# Reshaping a nanobody against 1,4-dihydroxy-2-naphthoyl-CoA hydrolase

The target, a menaquinone biosynthesis enzyme from Actinomycetota: MLRTAGTLVERMGIELVEAAPERLVATMPVAGNTQPYGLLHGGASVVLAETLGSVGAALHAGPDRVAVGVDVNATHHRAVREGTVTGTAEPLHLGRTTASYQVVVTDEAGRRVCTARITSQLRDAPPR

The starting nanobody: EVQLLESGGGLVQPGGSLRLSCAASGRDFFLYSLAWFRQAPGKERELVSEIDMFGRTEYADSVKGRFTISRDNSKNTLYLQMNSLKPEDTAVYYCNARRSLFRPGDEYWGQGTLVTVSS

Predicted starting complex, target first:
Amino acid sequence: MLRTAGTLVERMGIELVEAAPERLVATMPVAGNTQPYGLLHGGASVVLAETLGSVGAALHAGPDRVAVGVDVNATHHRAVREGTVTGTAEPLHLGRTTASYQVVVTDEAGRRVCTARITSQLRDAPPR
Amino acid sequence: EVQLLESGGGLVQPGGSLRLSCAASGRDFFLYSLAWFRQAPGKERELVSEIDMFGRTEYADSVKGRFTISRDNSKNTLYLQMNSLKPEDTAVYYCNARRSLFRPGDEYWGQGTLVTVSS
């Protein structure tokens, strides 16, 4: 059973809007996720991207397998001071043993804030 | 907001089978963890089975091998196939939907459907 109270995604206000293996979308507020100078923390964009890539990989894996994150790469393009950012994930590769997603984080005007690549390893789930 | 309506309960003999359905209305059914709970007279409500948004299932020990939970996101419907029913399965069965991945607190219950297993 998944728990969300006290989790990082809850603390950061991440909200899932769409979720399918071929496309995921989530939002995250800038407020509460800022670095000391008041801009969206780059690491917060990475958490948003990791979350989307992990959910996508888990959806692709299905109920009998689990997805374990192995790589995160991110490039930060643009600062954001306020409002809400949107992460959009689309697959780069959906295989039997690996899943890889590109996640683009955009501001409210649709400008590119962060580009990330999330790679997960797919393994058989333990028996329950 | 999600509204849940159970159906399929009734009277059945020991060893028989019954299929419960839970029709959900509202948006974003796919995001919810779905569960069946039951409450027998004089007892606390207990978890029977749960299925998350990824299709992973859990079962109470007392029903493993006899009950099968499933969901059809295209029809916004949760099912419980109950086989090899026993008198101790007699209870009101409740459908439950909860958003557990991102935002706790969005939890909904149906009104319940009575299952009676008796000779």
């Amino acid at each position: 059973m998944l728990r969300t109270a006290g989790t990082l995604v809850e603390r950061m206000g991440i909200e899932l809007v769409e979720a399918a293996p071929e496309r995921l979308v989530a939002t995250m507020p800038v407020a509460g996720n800022t670095q000391p100078y008041g801009l969206l923390h780059g690491g917060a964009s990475v958490v948003l991207a990791e979350t989307l890539g992990s959910v996508g990989a888990a959806l692709h894996a299905g109920p009998d397998r689990v997805a374990v994150g192995v790589d995160v790469n991110a490039t930060h393009h643009r600062a954001v001071r306020e409002g809400t950012v949107t992460g959009t994930a689309e697959p780069l590769h959906l295989g039997r043993t690996t899943a890889s997603y590109q996640v683009v984080v955009t501001d409210e005007a649709g400008r590119r804030v962060c580009t990330a690549r999330i790679t997960s390893q797919l393994r058989d789930a333990p028996p329950r | 907001e999600v509204q849940l309506l159970e159906s399929g309960g009734g009277l059945v003999q020991p060893g028989g089978s019954l299929r419960l359905s839970c029709a959900a209305s509202g948006r974003d059914f796919f995001l919810y963890s779905l569960a069946w709970f039951r409450q027998a007279p004089g007892k606390e409500r207990e978890l029977v089975s749960e299925i998350d948004m990824f299709g992973r299932t859990e079962y109470a020990d007392s029903v493993k091998g006899r009950f099968t939970i499933s969901r059809d996101n295209s029809k916004n419907t949760l099912y419980l196939q109950m086989n090899s029913l026993k008198p101790e399965d007699t209870a009101v069965y409740y459908c439950n939907a909860r958003r557990s991945l991102f935002r706790p607190g969005d939890e909904y219950w149906g009104q319940g459907t009575l299952v009676t297993v008796s000779s």

The site combines the target's N-terminal loop (M1 to T4), a strand running from E15 to A20, and helices carrying V9, T51, V55, A58 and L59. P63 and R128 lie in flanking loops. The nanobody approaches with all three CDRs, and numbering is sequential along each chain, with no antibody scheme. Every structure and every change in binding here is computed, and none has been confirmed by measurement.

## L31A+E58P

In the starting sequence, our first working design, binder L31 in CDR1 rests on target L16, and E58 in CDR2 forms a salt bridge with target R128. This mutant is predicted to bind about as well as the working design, which stays unchanged. Neither new residue keeps a steady contact, suggesting that both original interactions are dispensable here.

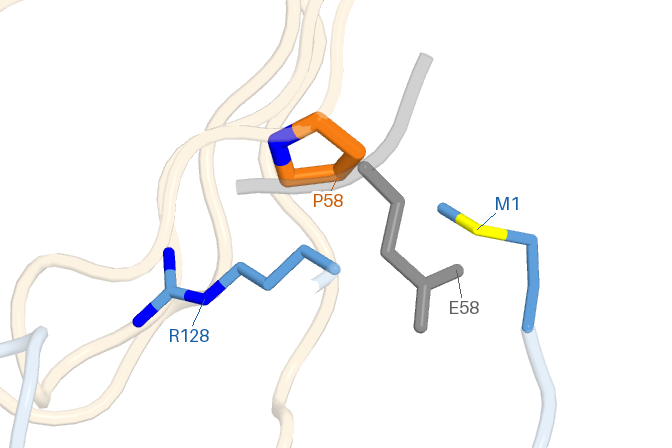
E58P beside target M1 and R128, with the old side chain gray, the new one orange and target residues blue. Dashes in these pictures mark polar contacts in a single prediction; some don't hold up in repeat predictions, and the text doesn't count them.

## T57S

Binder T57 in CDR2 only grazes target R128. Modeled as serine, it appears to leave binding unaffected, and the substitution is not kept. S57 brushes target M1 instead, while binder S100 and L101 lose their packing against target L2. The threonine methyl seems to contribute little.

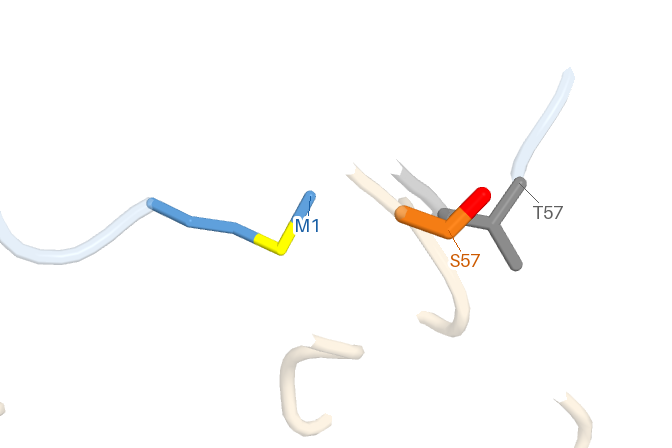
T57S with target M1.

## F54L+R56K

In CDR2, F54 lies against target V55, A58 and L59, while R56 touches target P63 and hydrogen-bonds to the backbone of target R65. With both replaced, predicted binding worsens sharply, and the pair is dropped. The nanobody cannot be placed reliably. Leucine may cover the helix less well, or lysine may miss the guanidinium's interactions, but the two effects cannot be separated.

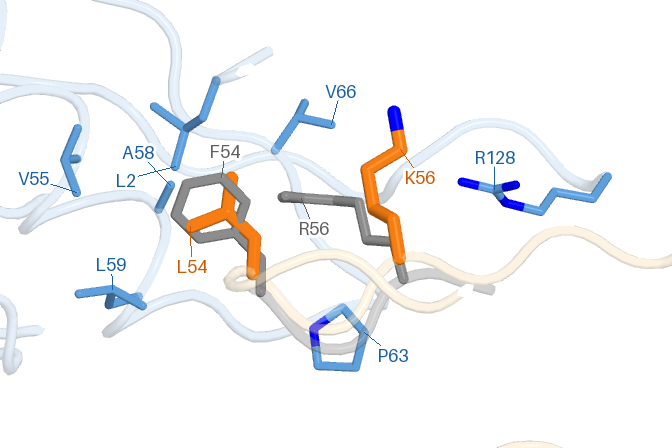
F54L+R56K among target L2, V55, A58, L59, P63, V66 and R128.

## F30L

Binder F30 in CDR1 sits on target E18 and A19. Against the working design, leucine is predicted to make a better binder, so F30L is carried forward. L30 only skims target A19, neighboring L31 gains target V17, and binder P104 loses target E10. The smaller side chain may let CDR1 settle more comfortably along the strand.

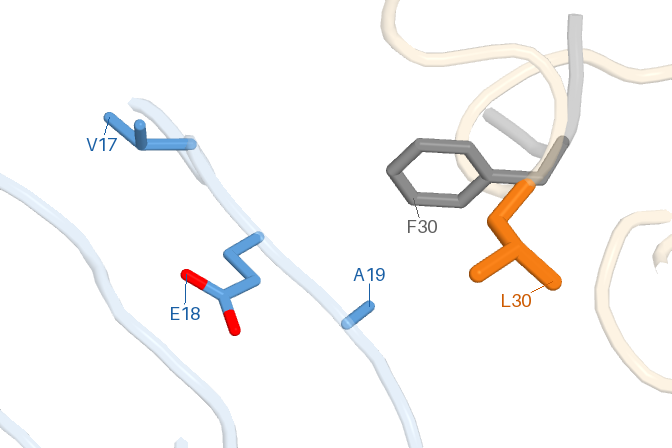
F30L beside target V17, E18 and A19.

## D52I+R103K

D52 in CDR2 lightly touches target M1, and R103 in CDR3 lies against target E15 in a salt bridge. Under these substitutions, computed binding is far worse, and neither is kept. No dependable binding mode emerges to explain why. Lysine preserves the charge, so removing an aspartate that might organize CDR2 is one possible cause.

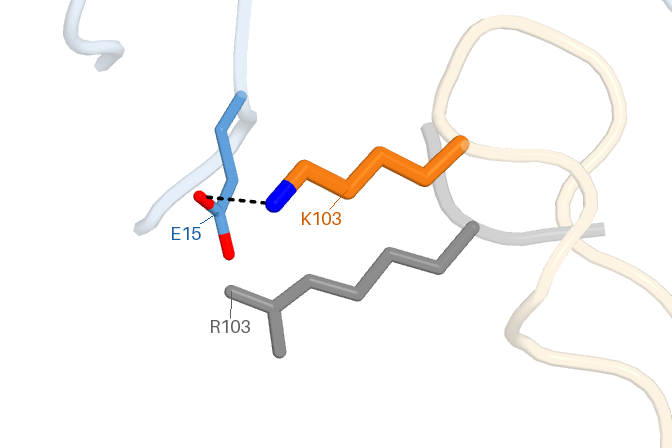
R103K with target E15.

## M53H

Binder M53 in CDR2 nestles against target L2 and L16. The histidine mutant's predicted affinity sinks far below that of the working design, so methionine stays. The model settles on no convincing complex. A rigid, polar imidazole probably suits these leucines much less than a flexible, nonpolar chain does.

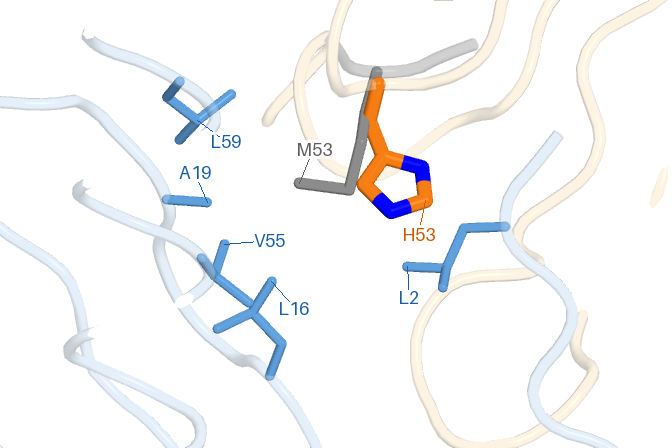
M53H near target L2, L16, A19, V55 and L59.

## L31F+E58D

Binder L31 now covers target L16, V17 and A19, and binder E58 leans on target M1. This mutant is predicted to be a worse binder than the working design and is set aside. F31 adds target E18, but D58 merely grazes target R128. Elsewhere, binder P104 regains target E10 and M53 loses target L2. The ring might displace CDR2, although the shorter acid could equally be responsible.

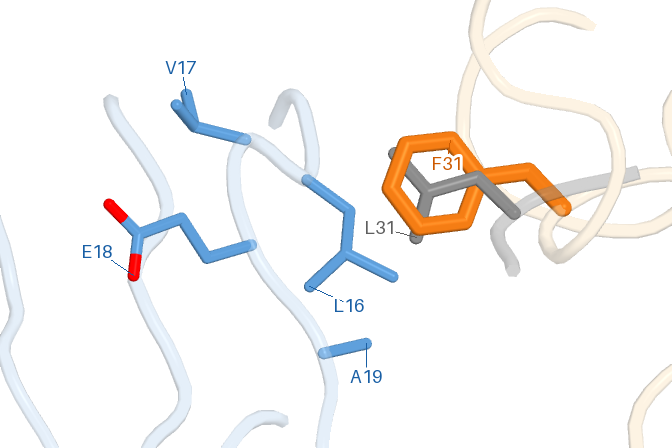
L31F along target L16, V17, E18 and A19.

## F102V

F102 in CDR3 spreads over target V9, I14, E15 and L16. Valine in its place appears, in the model, to leave binding unchanged, and is not adopted. V102 retains only target E15, so the ring's broad contact is apparently worth less than it looks.

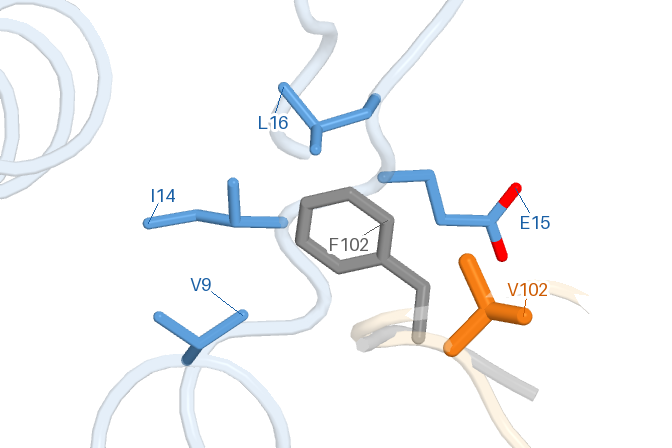
F102V with target V9, I14, E15 and L16.

## L101Y+G105R

In CDR3, L101 touches target L2 and T4, while G105 makes no lasting contact. Predicted binding improves, and both substitutions enter the working design. Y101 keeps those partners and reaches target V9, L16, T51 and V55, whereas R105 still has no steady partner. Binder D52 now meets target L2 and hydrogen-bonds to its backbone, and F102 trades target L16 for E10. Tyrosine filling a largely hydrophobic recess is the natural inference, though it is not tested alone.

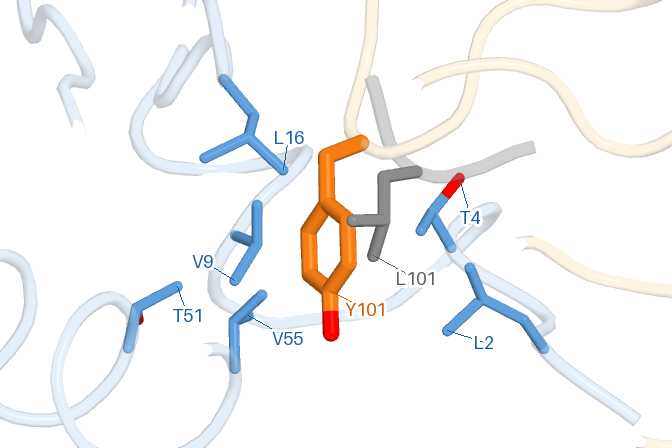
L101Y among target L2, T4, V9, L16, T51 and V55.

## R103N

Binder R103 still rests on target E15 and pairs with its charge. Asparagine is predicted to leave the nanobody about as good a binder, and arginine is retained. N103 scarcely reaches target E15, and binder D52 loses its hold on target L2. The salt bridge looks optional, which points tentatively toward D52I in the earlier D52I+R103K result.

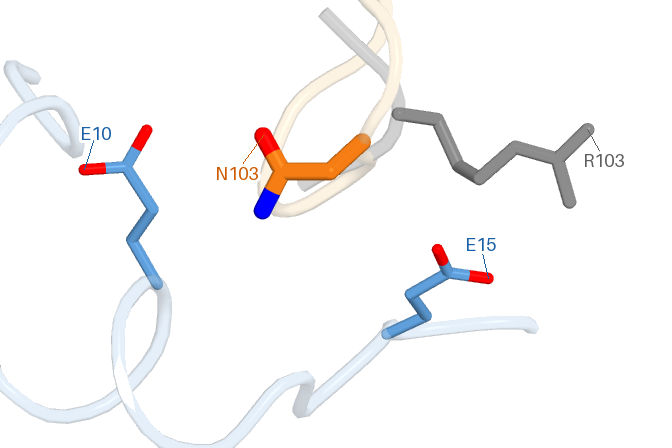
R103N near target E10 and E15.

## S100T+F102K

In CDR3, S100 brushes target L2, and F102 now lies over target E10, G13 and E15. Under this pair, modeled binding is essentially unaffected, so the working design stands. T100 sits more firmly on target L2, while K102 only skims target E15. Binder Y101 loses target L2, and the D52 hydrogen bond and R103 salt bridge disappear. Position 102 again seems permissive, though gains and losses could be cancelling.

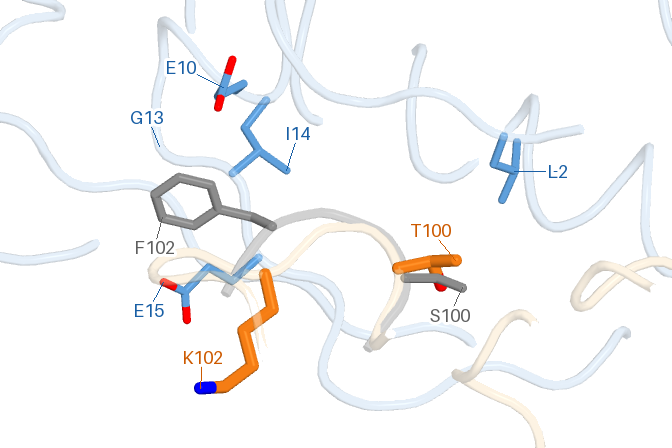
S100T+F102K with target L2, E10, G13, I14 and E15.

## L30R+M53I

Binder L30 now touches target L59, and M53 contacts target L2, L16 and L59. The mutant's predicted affinity stays roughly level with the working design, and it is not taken forward. R30 lies on target A20 and forms a salt bridge with target E22, while I53 holds the leucines only loosely. Binder D52 loses target L2, and F102 loses target E10. Isoleucine may be tolerated because, unlike histidine, it stays nonpolar, or the new salt bridge may offset a loss.

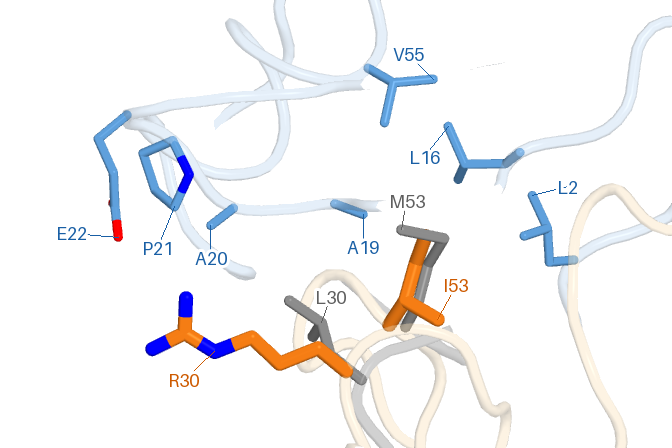
L30R+M53I near target L2, L16, A19, A20, E22 and V55.

## D28G+T57S

D28 in CDR1 grazes target V17, and T57 in CDR2 grazes target M1. This mutant is predicted to bind better and becomes the working design. G28 has no steady contact, while the S57 backbone hydrogen-bonds to target R128. Binder F102 loses target E10, and R103 loses its salt bridge. T57S alone was neutral earlier, so glycine may help by relaxing CDR1 or removing charge near an acidic strand. The background has since changed, however, leaving the credit uncertain.

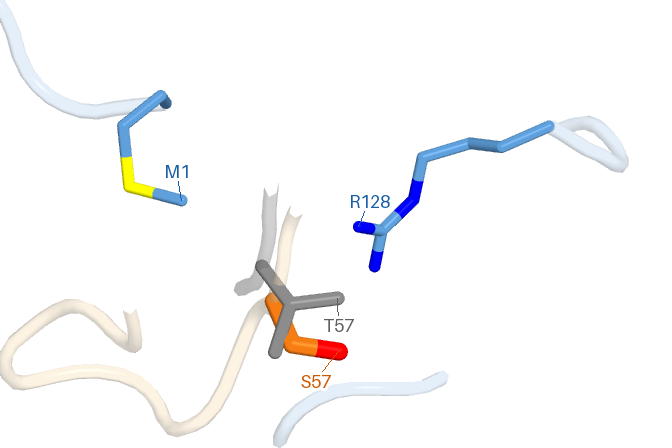
T57S between target M1 and R128.

## R56Y+R99K

Binder R56 rests on target P63, and R99 in CDR3 hydrogen-bonds to the backbone of target L16. Replacing both appears to impair modeled binding severely, and the arginines stay. Y56 keeps target P63 and bonds to the backbone of target R65, but K99 has no stable partner. Binder L30 gains target A19 and A20, and the R103 salt bridge returns. Losing the R99 bond is a plausible cause, although both mutants that alter R56 fare badly.

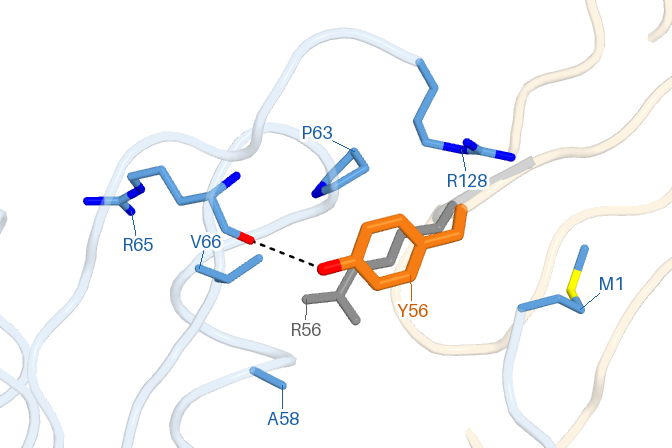
R56Y near target M1, A58, P63, R65, V66 and R128.

## S100N

Binder S100 lightly touches target L2 and L16. With asparagine, predicted binding worsens, and serine is kept. N100 brushes only target L2, and binder M53 loses target L16. Since threonine was tolerated alongside F102K, the longer polar amide may be what disturbs this leucine-lined spot.

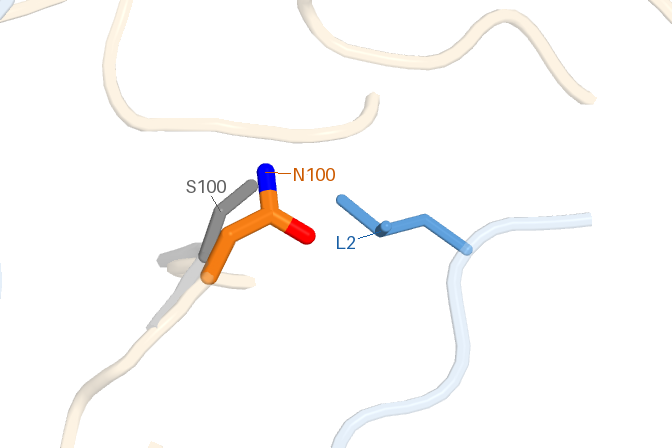
S100N beside target L2.

## I51T+Y101V

Binder I51 in CDR2 just reaches target M1. Y101 contacts target L2, T4, V9, L16 and V55, and shares a backbone hydrogen bond with that L16. Against the working design, this pair is predicted to make a far poorer binder and is discarded. Binder T51 has no steady contact, and V101 only skims target T4 and L16. Binder L31 loses target E18 and A19, and M53 loses target L2. Emptying the recess probably matters, though I51T could also unsettle the nanobody's fold.

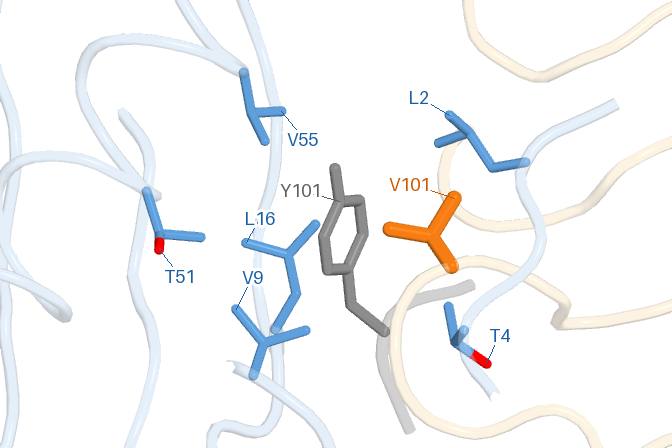
Y101V among target L2, T4, V9, L16, T51 and V55.

## What this target wants

The best design overall combines D28G+F30L+T57S+L101Y+G105R. It is predicted to bind far better than the start, with a confidently modeled interface.

Its sequence: EVQLLESGGGLVQPGGSLRLSCAASGRGFLLYSLAWFRQAPGKERELVSEIDMFGRSEYADSVKGRFTISRDNSKNTLYLQMNSLKPEDTAVYYCNARRSYFRPRDEYWGQGTLVTVSS

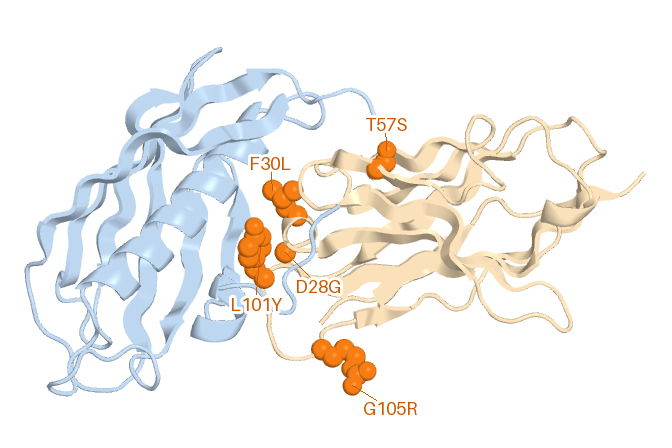
The final complex, with the target pale blue, the binder pale orange and side chains that differ from the start as orange spheres.

The predictions favor nonpolar coverage of target L2, V9, L16, V55 and L59. That means tyrosine at binder position 101, a hydrophobic side chain such as methionine at 53, and a small residue at 100. They also support keeping binder F54, D52, R56 and R99, although these were changed only in pairs. Backbone hydrogen bonds hold binder R99 and Y101 to target L16, and binder S57 to target R128.

In CDR1, the models prefer leucine to phenylalanine at 30, and favor G28 together with S57. Binder positions 102 and 103 look more forgiving, and the salt bridges to target E15 and R128 appear dispensable. The predictions argue against histidine at 53 and asparagine at 100 and, less cleanly, against valine at 101, lysine at 99 and phenylalanine at 31.